The target was pyridoxamine 5'-phosphate oxidase from Cytophagales, or possibly one domain of it.

Target sequence: MDSFPKSTVSDTSVHTTLTHIEQKFWAQLASAPGEKENGFQTLTLVTQSDDGPPDARMVVLRQVDAERRVLWFHTDRRAGKVAQLRVHPVATLLFWDRTTQVQLRCRVKAQLHTDDAPADAQWAATWEGSRKMYLSEQEPGSPQPEPYPGFPRELGERLPTRDESEAGRANFAAVACTVLSIDYLNLGRAGQTRARFSYDGDPEAIWLAP

Starting minibinder sequence: MSSEEIDRLIEIARKLIEILEHSNDIDGEMAVADFVNEILQKYDLTPEQREQVEELMRRIQKLLIIYWL

A model of the two together, with the target as the first chain:
């Protein structure tokens, strides 16, 4: 209960419930990269374009540092989302898990890692099969005369060897998202539960109307 | 390696994939994908064996689809 005044009598159930909710969704986030049935393994990243509407796409949650409240995803550094994050590093990460009926709307500050030690560490931990898409000779979103599979066609069904996959490192970006706040929503038949957890400044949590 | 030994490796891979299709073992799925990839690249496969190994690769990649994003 880092954000609460210590009160062991009158407010214990309210603070305990908010703290319990917070601990549960951080635990679910932390375990999501290794759990296929965890809906928090994928998320919608919403970015700001310079002159247009918000832009959005799915990304995969790759690593969680719950102590520092950092969420990691990976992307091709040539993608439009990377250019947008360079200019506008504040973004929204939207999580949904059908099993728990929980939505998390996270406001984050994104830091791009491309040619530094954090990027090298993320790349080193990345499975060769996941590296295959970084071998693409085509920039994400570039016009194509026919369907393009997202990797050199000569690979076909096979995975690159580790040595072959290293050519993809030049196209790799790792994105560290420091969580500023989380808007929690849990759906239920008897009603919904909503709360906001703020980490920008002194940690605090408050109930919200759904 | 003999054709019969290659058939045995293909059958082992098939059985491992069947187990993984009913489990939640991402590390196991990646390891089996690497194993199937080795069969595909390392050995002189008959056309029938190549078709079988490529189908196994499609099956295991379907389990790992999220890791292609």
């Amino acid at each position: 209960m880092d954000s609460f005044p210590k009160s062991t009598v009158s407010d214990t159930s309210v603070h305990t419930t908010l703290t319990h909710i917070e601990q549960k969704f951080w635990a679910q986030l932390a375990s999501a990269p290794g759990e296929k049935e965890n809906g928090f393994q994928t998320l919608t990243l919403v970015t700001q374009s310079d002159d247009g509407p918000p832009d959005a796409r799915m990304v995969v949650l790759r690593q969680v540092d719950a102590e520092r409240r950092v969420l990691w995803f990976h992307t091709d550094r040539r993608a439009g989302k990377v250019a947008q994050l360079r200019v506008h590093p504040v973004a929204t990460l939207l999580f949904w898990d059908r099993t728990t009926q929980v939505q998390l709307r996270c406001r984050v500050k994104a830091q791009l890692h491309t040619d530094d030690a954090p990027a090298d560490a993320q790349w080193a931990a990345t499975w060769e099969g996941s590296r295959k898409m970084y071998l693409s000779e085509q920039e994400p979103g570039s016009p194509q005369p026919e369907p393009y599979p997202g990797f050199p066609r000569e690979l076909g069904e096979r995975l690159p060897t580790r040595d072959e996959s290293e050519a993809g490192r030049a196209n790799f970006a790792a994105v560290a998202c420091t969580v500023l706040s989380i808007d929690y929503l849990n759906l239920g038949r008897a009603g919904q539960t909503r709360a906001r957890f703020s980490y920008d400044g002194d940690p605090e949590a408050i109930w919200l109307a759904p | 390696m003999s054709s019969e030994e290659i058939d045995r490796l293909i059958e082992i891979a098939r059985k491992l994939i069947e187990i993984l299709e009913h489990s939640n073992d991402i590390d196991g799925e990646m390891a089996v994908a690497d194993f199937v990839n080795e069969i595909l690249q390392k050995y002189d496969l008959t056309p029938e064996q190549r078709e079988q190994v490529e189908e196994l690769m499609r099956r295991i990649q379907k389990l790992l689809i999220i890791y292609w994003l």

All structures and all shifts in binding described here came from computation, and none was checked by experiment.

The first round gave the binder alanine in place of Asp34, valine in place of Ile66 and arginine in place of Leu69. On the target, Asp34 had hydrogen-bonded to Trp127, Ile66 had rested against Thr42 and Val60, and Leu69 against Val60. The set was predicted to impair binding and was dropped. Arg69 formed a salt bridge with the target's Asp76 but sat near its like-charged Arg78, Val66 shifted to its Trp127, and Ala34 made no lasting contact. The lost hydrogen bond and disturbed packing may have outweighed the new bridge.

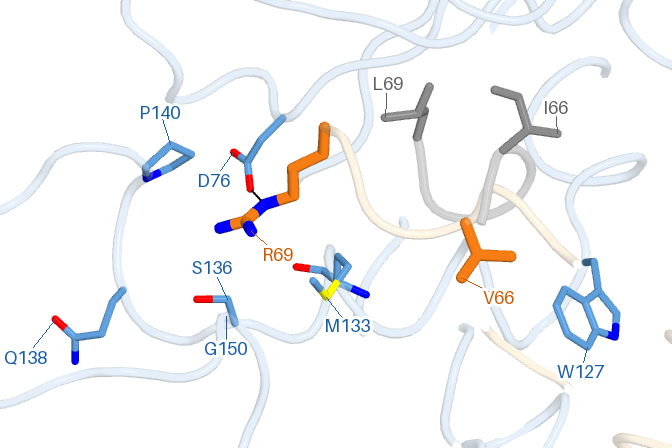
Arginine in place of Leu69 and valine in place of Ile66 near target Asp76, Trp127 and Met133, with the old binder overlaid on the new pose, old side chains gray, new ones orange and target residues blue. Dashes in these pictures mark polar contacts in a single prediction; only those that persist from model to model count as bonds in the text.

Round two put methionine in place of Ile26, isoleucine in place of Met30 and aspartate in place of Trp68. The old residues had touched, respectively, the target's Gly34 and Lys36, its Trp127, and its Lys132, Met133 and Leu159. This variant was predicted to improve binding and became the running best. Met26 and Ile30 stayed on the target's Gly34 and Trp127, while Asp68, in the binder's C-terminal tail, formed a salt bridge with target Arg62 and a hydrogen bond with target Tyr134. A carboxylate plausibly suited this polar site, though its share of the gain was not isolated.

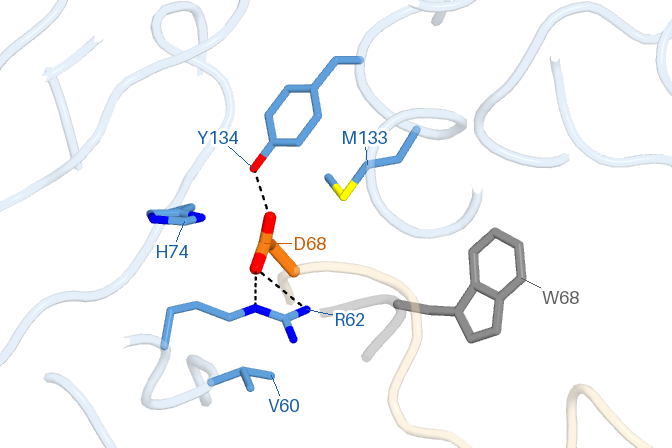
Aspartate in place of Trp68 near target Arg62, His74 and Tyr134, with the old binder overlaid on the new pose.

Round three tried valine in place of Ile17, proline in place of Ile65 and glutamine in place of Leu69. Ile17, in the first helix, had no regular target contact. Ile65 had leaned on the target's Val60, and Leu69 on its Met58 and Val60. Affinity was expected to fall, and the running best stood. Pro65 met the target's Gln41 and Val60, while Gln69 kept only a backbone hydrogen bond to its Lys81. Lost tail packing could have been responsible, as could poorer internal packing around the smaller Val17.

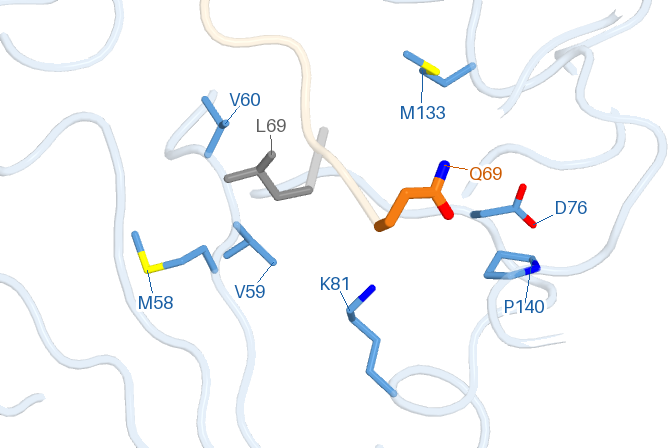
Glutamine in place of Leu69 near target Met58, Val60 and Lys81.

In round four the binder received valine in place of Met26, glutamate in place of Ile30 and proline in place of Ile66. These positions had touched, in order, the target's Gly34, its Trp127, and the stretch from its Trp127 to Ser130. Binding was predicted to stay about the same, so nothing was kept. Val26 and Glu30 held their predecessors' contacts, suggesting tolerant positions. Pro66 retained a backbone hydrogen bond to the target's Arg62 but gave up its packing.

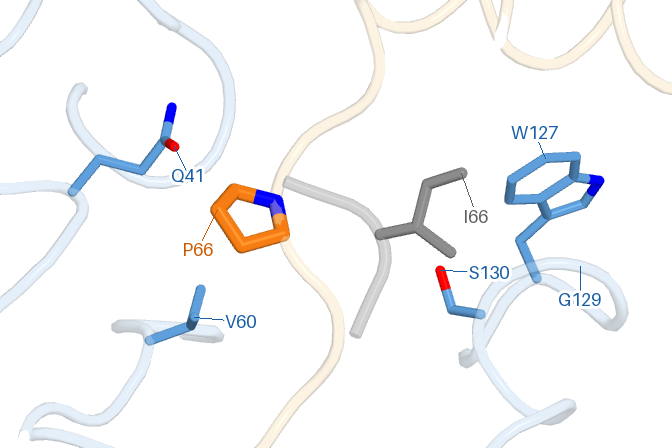
Proline in place of Ile66 near target Val60, Trp127 and Ser130.

Round five again used proline in place of Ile65 and glutamine in place of Leu69, both sites beside the target's Val60, now with isoleucine in place of Glu29, which had formed a salt bridge with its Lys36. The combination was predicted to stabilize the complex, and all three substitutions entered the running best. Pro65 again met the target's Gln41 and Val60, and Gln69 made only glancing contacts. Ile29 lay against the target's Lys36, which gained backbone hydrogen bonds with binder Glu21 and Asn24. The contrast with round three pointed to Ile29, the retained Ile17, or both. Lysine's long hydrocarbon stem can make a good partner for a nonpolar side chain.

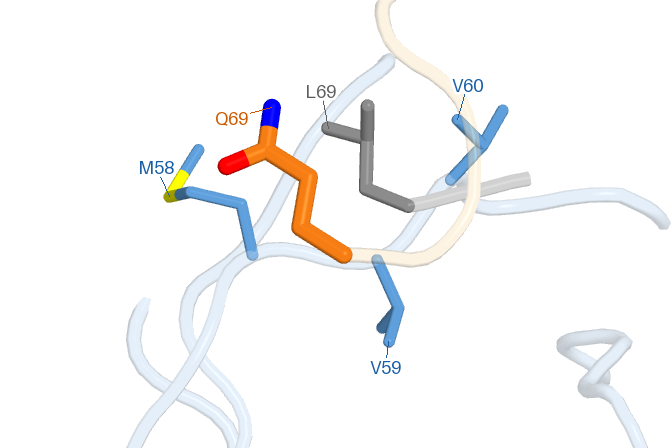
Glutamine in place of Leu69 near target Met58, Val59 and Val60.

Round six introduced valine in place of Ile30, methionine in place of Gln61 and valine in place of Pro65. On the target, Ile30 had touched Trp127, Gln61 had hydrogen-bonded to the Glu157 backbone, and Pro65 had touched Gln41 and Val60. No appreciable change in affinity was expected, and the variant was set aside. Both valines stayed on much the same surfaces. Met61 traded the hydrogen bond for packing on the target's Trp127 and Leu159, perhaps an even exchange.

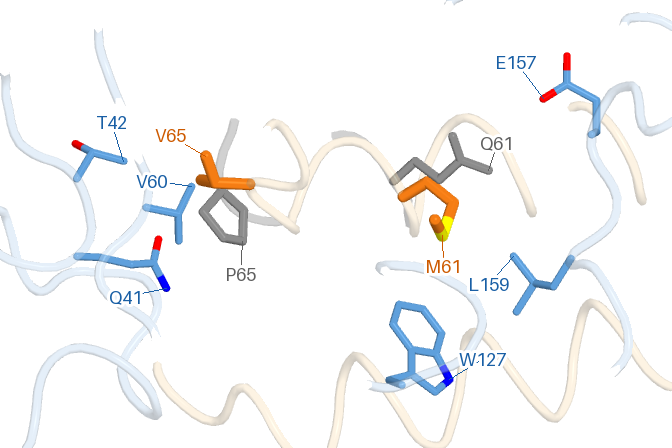
Valine in place of Pro65 and methionine in place of Gln61 near target Val60, Trp127 and Leu159.

For round seven, the substitutions were aspartate in place of Asn24, tryptophan in place of Asp68 and leucine in place of Gln69. Asn24 had hydrogen-bonded to the target's backbone at Lys36 and Glu37, Asp68 was by then bonding with its Thr75 and Lys81, and Gln69 touched little. Together they were predicted to impair binding severely and were discarded. Asp24 brought negative charge beside the target's Glu35, and Trp68 merely grazed its Met133. Leu69 regained the target's Met58 and Val60, apparently too little to offset the repulsion and the lost salt bridge.

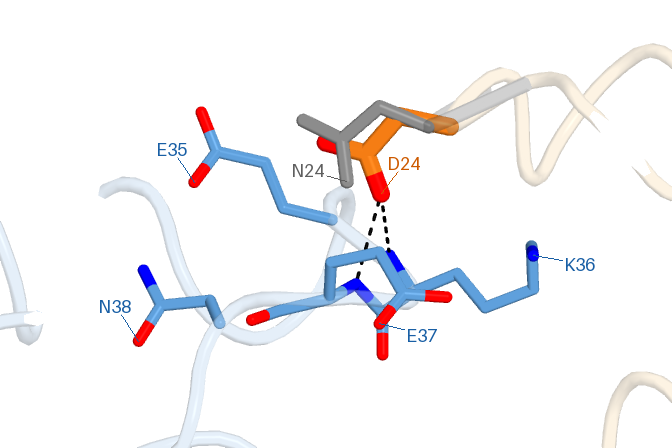
Aspartate in place of Asn24 near target Glu35, Lys36 and Glu37.

Round eight placed asparagine in place of Leu40, a second-helix residue lying on the target's Arg158, and valine in place of Ile66, which only brushed its Val60. The pair was expected to reduce affinity sharply and went no further. Neither new residue made much contact, and binder Asn37 and Gln41 lost interactions with that arginine. Leucine may have supported this patch by covering the arginine's stem, although Val66 could also have contributed to the loss.

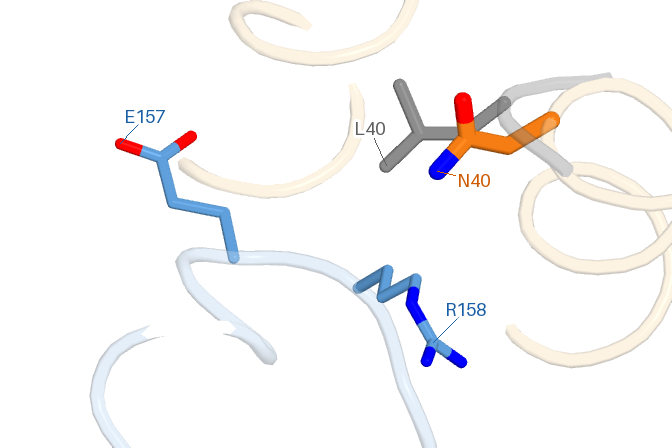
Asparagine in place of Leu40 near target Glu157 and Arg158.

Round nine combined phenylalanine in place of Ile30, proline in place of Ala33 and glutamine in place of Tyr67. Ile30 and Ala33 had sat against the target's Trp127, and Tyr67 against its Ser130 and Met133. A large destabilization of the complex was predicted, and the running best remained. The variant could not be placed reliably on the target, so contacts offered no explanation. Proline within the second helix was a reasonable suspect, since it breaks helical hydrogen bonding.

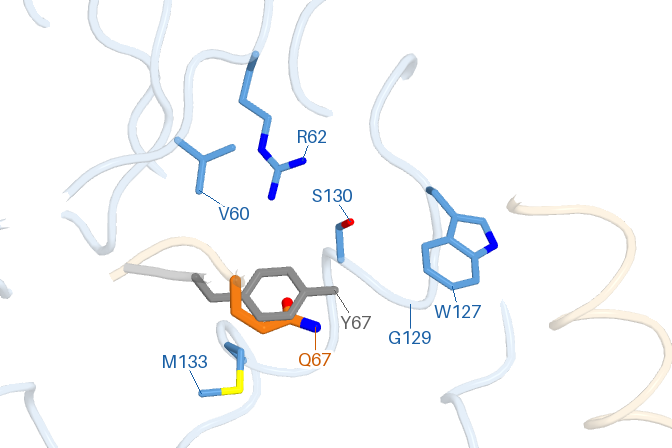
Glutamine in place of Tyr67 near target Trp127, Ser130 and Met133.

Round ten brought alanine in place of Asp27, which had no persistent target contact, and proline in place of Ile66, which skimmed the target's Val60. These were expected to enhance affinity, and both were carried forward. Ala27 stayed clear of the target, while Pro66 settled on its Thr42 and Val60. Binder Tyr67 reached target Lys132, and binder Asp68 returned to target Arg62. Consecutive prolines may have stiffened the tail in a useful shape, which would fit the lack of a gain in round four, when Pro65 was absent. Alanine may also have steadied its helix.

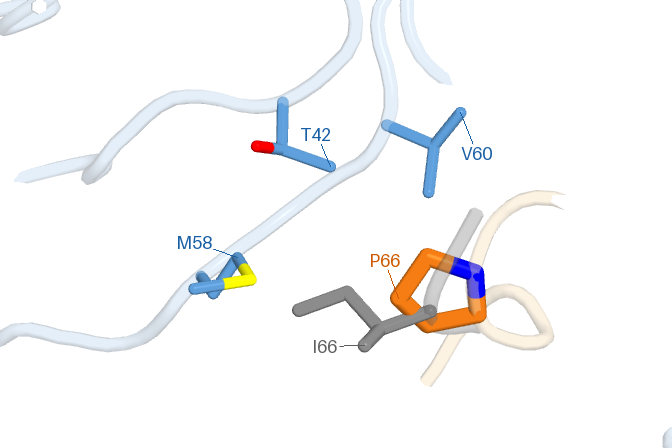
Proline in place of Ile66 near target Thr42, Met58 and Val60.

Round eleven tested alanine in place of Leu9, away from the interface, and serine in place of Asp25, in faint contact with the target's Gly34. Predicted binding was essentially unchanged, and neither was adopted. Ala9 and Ser25 touched no more than their predecessors, so these side chains probably mattered little to the interface.

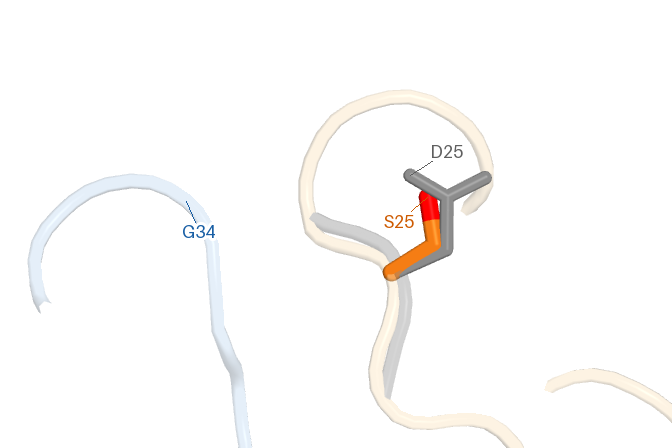
Serine in place of Asp25 near target Gly34.

Round twelve paired alanine in place of Leu9, again off the interface, with glutamate in place of Ile30, which lay on the target's Trp127. The complex was predicted to be about as stable as before, leaving the running best as it was. Glu30 still touched the tryptophan, suggesting that its short hydrocarbon stretch was enough.

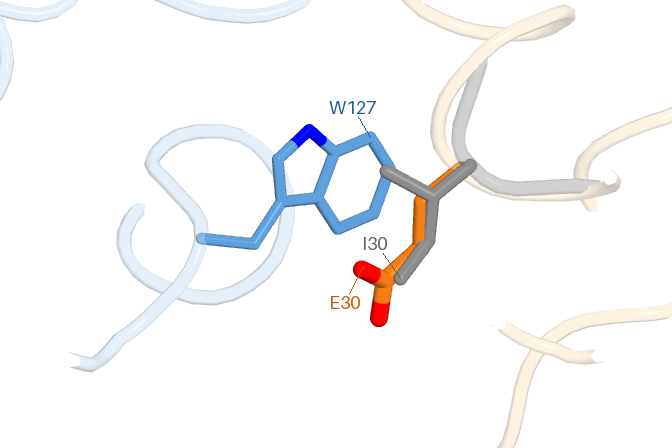
Glutamate in place of Ile30 near target Trp127.

In round thirteen came histidine in place of Ile29, against the target's Lys36, and glutamine in place of Glu54, against its Glu157. They were predicted to destabilize the complex and were not kept. His29 still touched the lysine, but binder Glu21 and Ser23 lost their backbone hydrogen bonds to it, and Gln54 drew back from the target's Glu157. Histidine may have held the lysine less well, though neither substitution was tested alone.

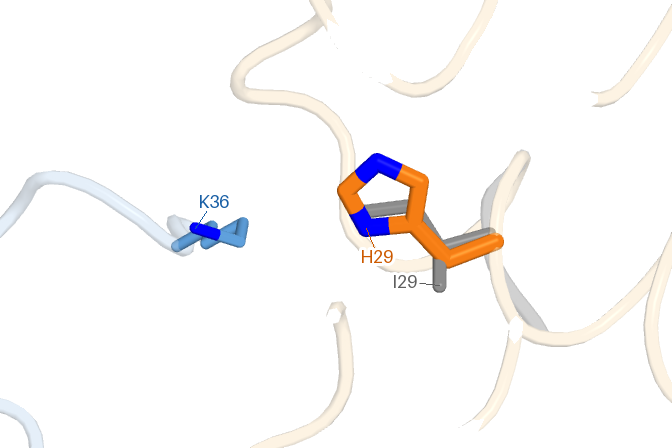
Histidine in place of Ile29 near target Lys36.

Round fourteen used leucine in place of Met26, tyrosine in place of Asp68 and serine in place of Gln69. On the target, Met26 had covered Gly34 through Lys36, Asp68 had bonded with Arg62 and Tyr134, and Gln69 had made backbone hydrogen bonds to Thr75, Asp76 and Lys81. Affinity was expected to drop steeply, and the set was rejected. Ser69 preserved those backbone bonds, but Leu26 touched only the target's Gly34, and Tyr68 moved to its Met58 through Val60. Losing the charged anchor seemed the likeliest cause.

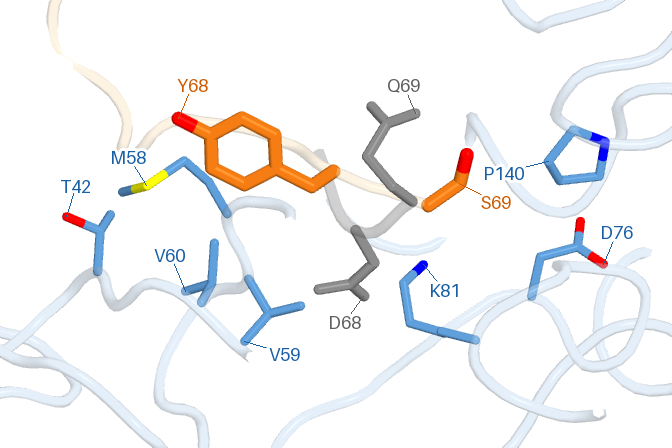
Tyrosine in place of Asp68 and serine in place of Gln69 near target Met58, Val60 and Lys81.

Round fifteen set glutamate in place of Ala33, beside the target's Trp127, and alanine in place of Asp68, the partner of its Arg62. The prediction was for greatly impaired binding, so the running best held. No dependable bound structure emerged to show why. Alanine could not have made the salt bridge, and glutamate may have crowded the tryptophan.

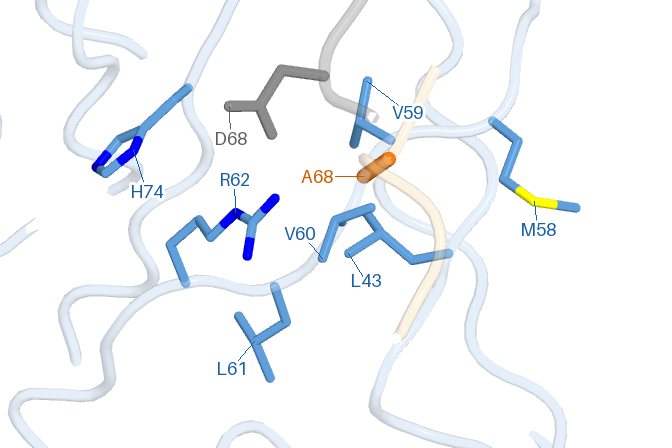
Alanine in place of Asp68 near target Val60, Arg62 and His74, with the variant overlaid on the earlier design's pose.

Round sixteen involved glutamine in place of Glu54, isoleucine in place of Tyr67 and tyrosine in place of Gln69. The old residues had contacted, in turn, the target's Glu157, its Ser130, Lys132 and Met133, and its Thr75, Asp76 and Lys81. This variant was predicted to destabilize the complex strongly and was dropped. Gln54 again made little contact, Ile67 reached only target Met133, and Tyr69 moved onto target Met58 and Val59, losing its bonds to Thr75 and Asp76. The tail probably suffered from both a lost ring and misplaced bulk.

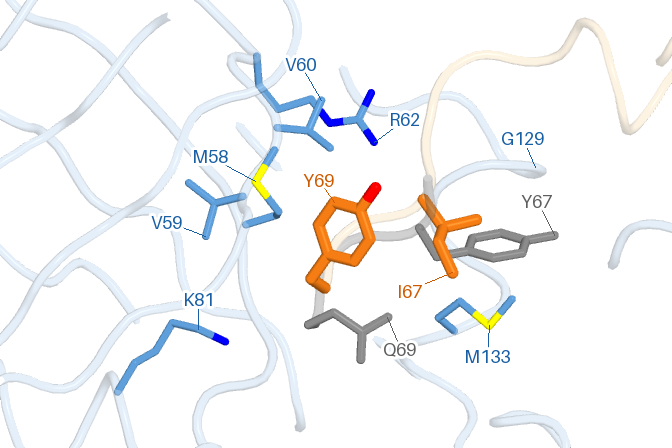
Tyrosine in place of Gln69 and isoleucine in place of Tyr67 near target Met58, Lys81 and Met133.

Round seventeen had valine in place of Leu40, methionine in place of Gln61 and tyrosine in place of Leu64. On the target, Leu40 had covered Glu157 and Arg158, Gln61 had bonded to the Glu157 backbone, and Leu64 had touched Trp127. The substitutions were expected to reduce affinity and were left out. Met61 met the target's Trp127, and Tyr64 added hydrogen bonds to its Arg62 and Ser130, but binder Pro66 lost its packing. Val40, perhaps too short, scarcely reached the target's Arg158, which lost its hydrogen bond with binder Gln41.

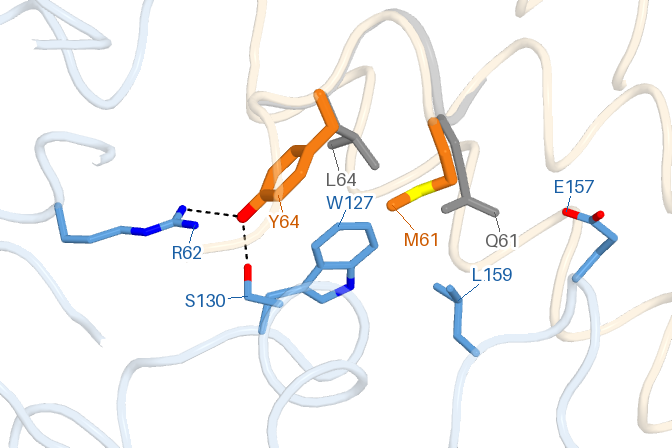
Tyrosine in place of Leu64 and methionine in place of Gln61 near target Arg62, Trp127 and Ser130.

Round eighteen took valine in place of Ile30, tyrosine in place of Leu40 and serine in place of Pro66. These had lain, respectively, on the target's Trp127, its Glu157 and Arg158, and its Thr42 and Val60. Binding was predicted to be heavily impaired, and none was retained. Val30 and Tyr40 kept the same partners, but Ser66 hardly touched the target, and binder Tyr67 left the target's Ser130, Lys132 and Met133. The more flexible serine may have let the tail slip.

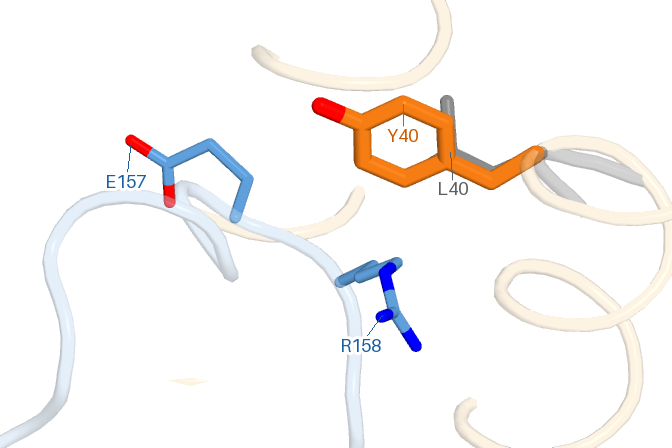
Tyrosine in place of Leu40 near target Glu157 and Arg158.

The best design overall came from round ten and carried the substitutions of rounds two, five and ten. It was predicted to bind far better than the starting design, with a confidently modelled interface.

Final sequence: MSSEEIDRLIEIARKLIEILEHSNDMAGIIAVADFVNEILQKYDLTPEQREQVEELMRRIQKLLPPYDQ

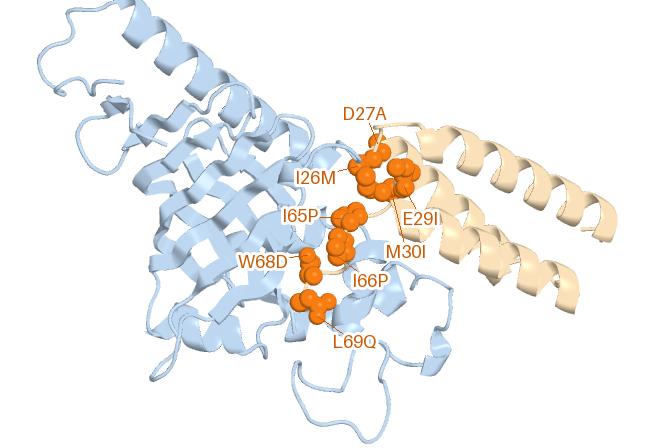
The whole final complex, with the target pale blue, the binder pale orange and side chains that differ from the start as orange spheres.

The predictions favored a tail with compact, rigid residues at binder positions 65 and 66 over the target's Val60, tyrosine at 67 against its Lys132 and Met133, and aspartate at 68 facing its Arg62 and Tyr134. Every variant that removed this aspartate was predicted to bind far more weakly, although each carried other substitutions. Position 69 contributed mainly through its backbone.

Elsewhere, the favored design held the target's Lys36 with binder Asn24, Met26 and nonpolar Ile29. It set small Ala33, hydrogen-bonding Asp34 and Leu64 against the target's Trp127. Along the target's Glu157 to Leu159, it used leucine at 40 for packing, polar Asn37 and Gln41 for hydrogen bonds, and Arg58 for a salt bridge. Binder positions 9, 25 and 30 appeared tolerant. Because substitutions always came in groups, the cautions remained inferences: the predictions disfavored negative charge at binder position 24, proline or glutamate at 33, shorter side chains at 40, glutamine at 54, valine or serine at 66, loss of the ring at 67, and an uncharged residue at 68.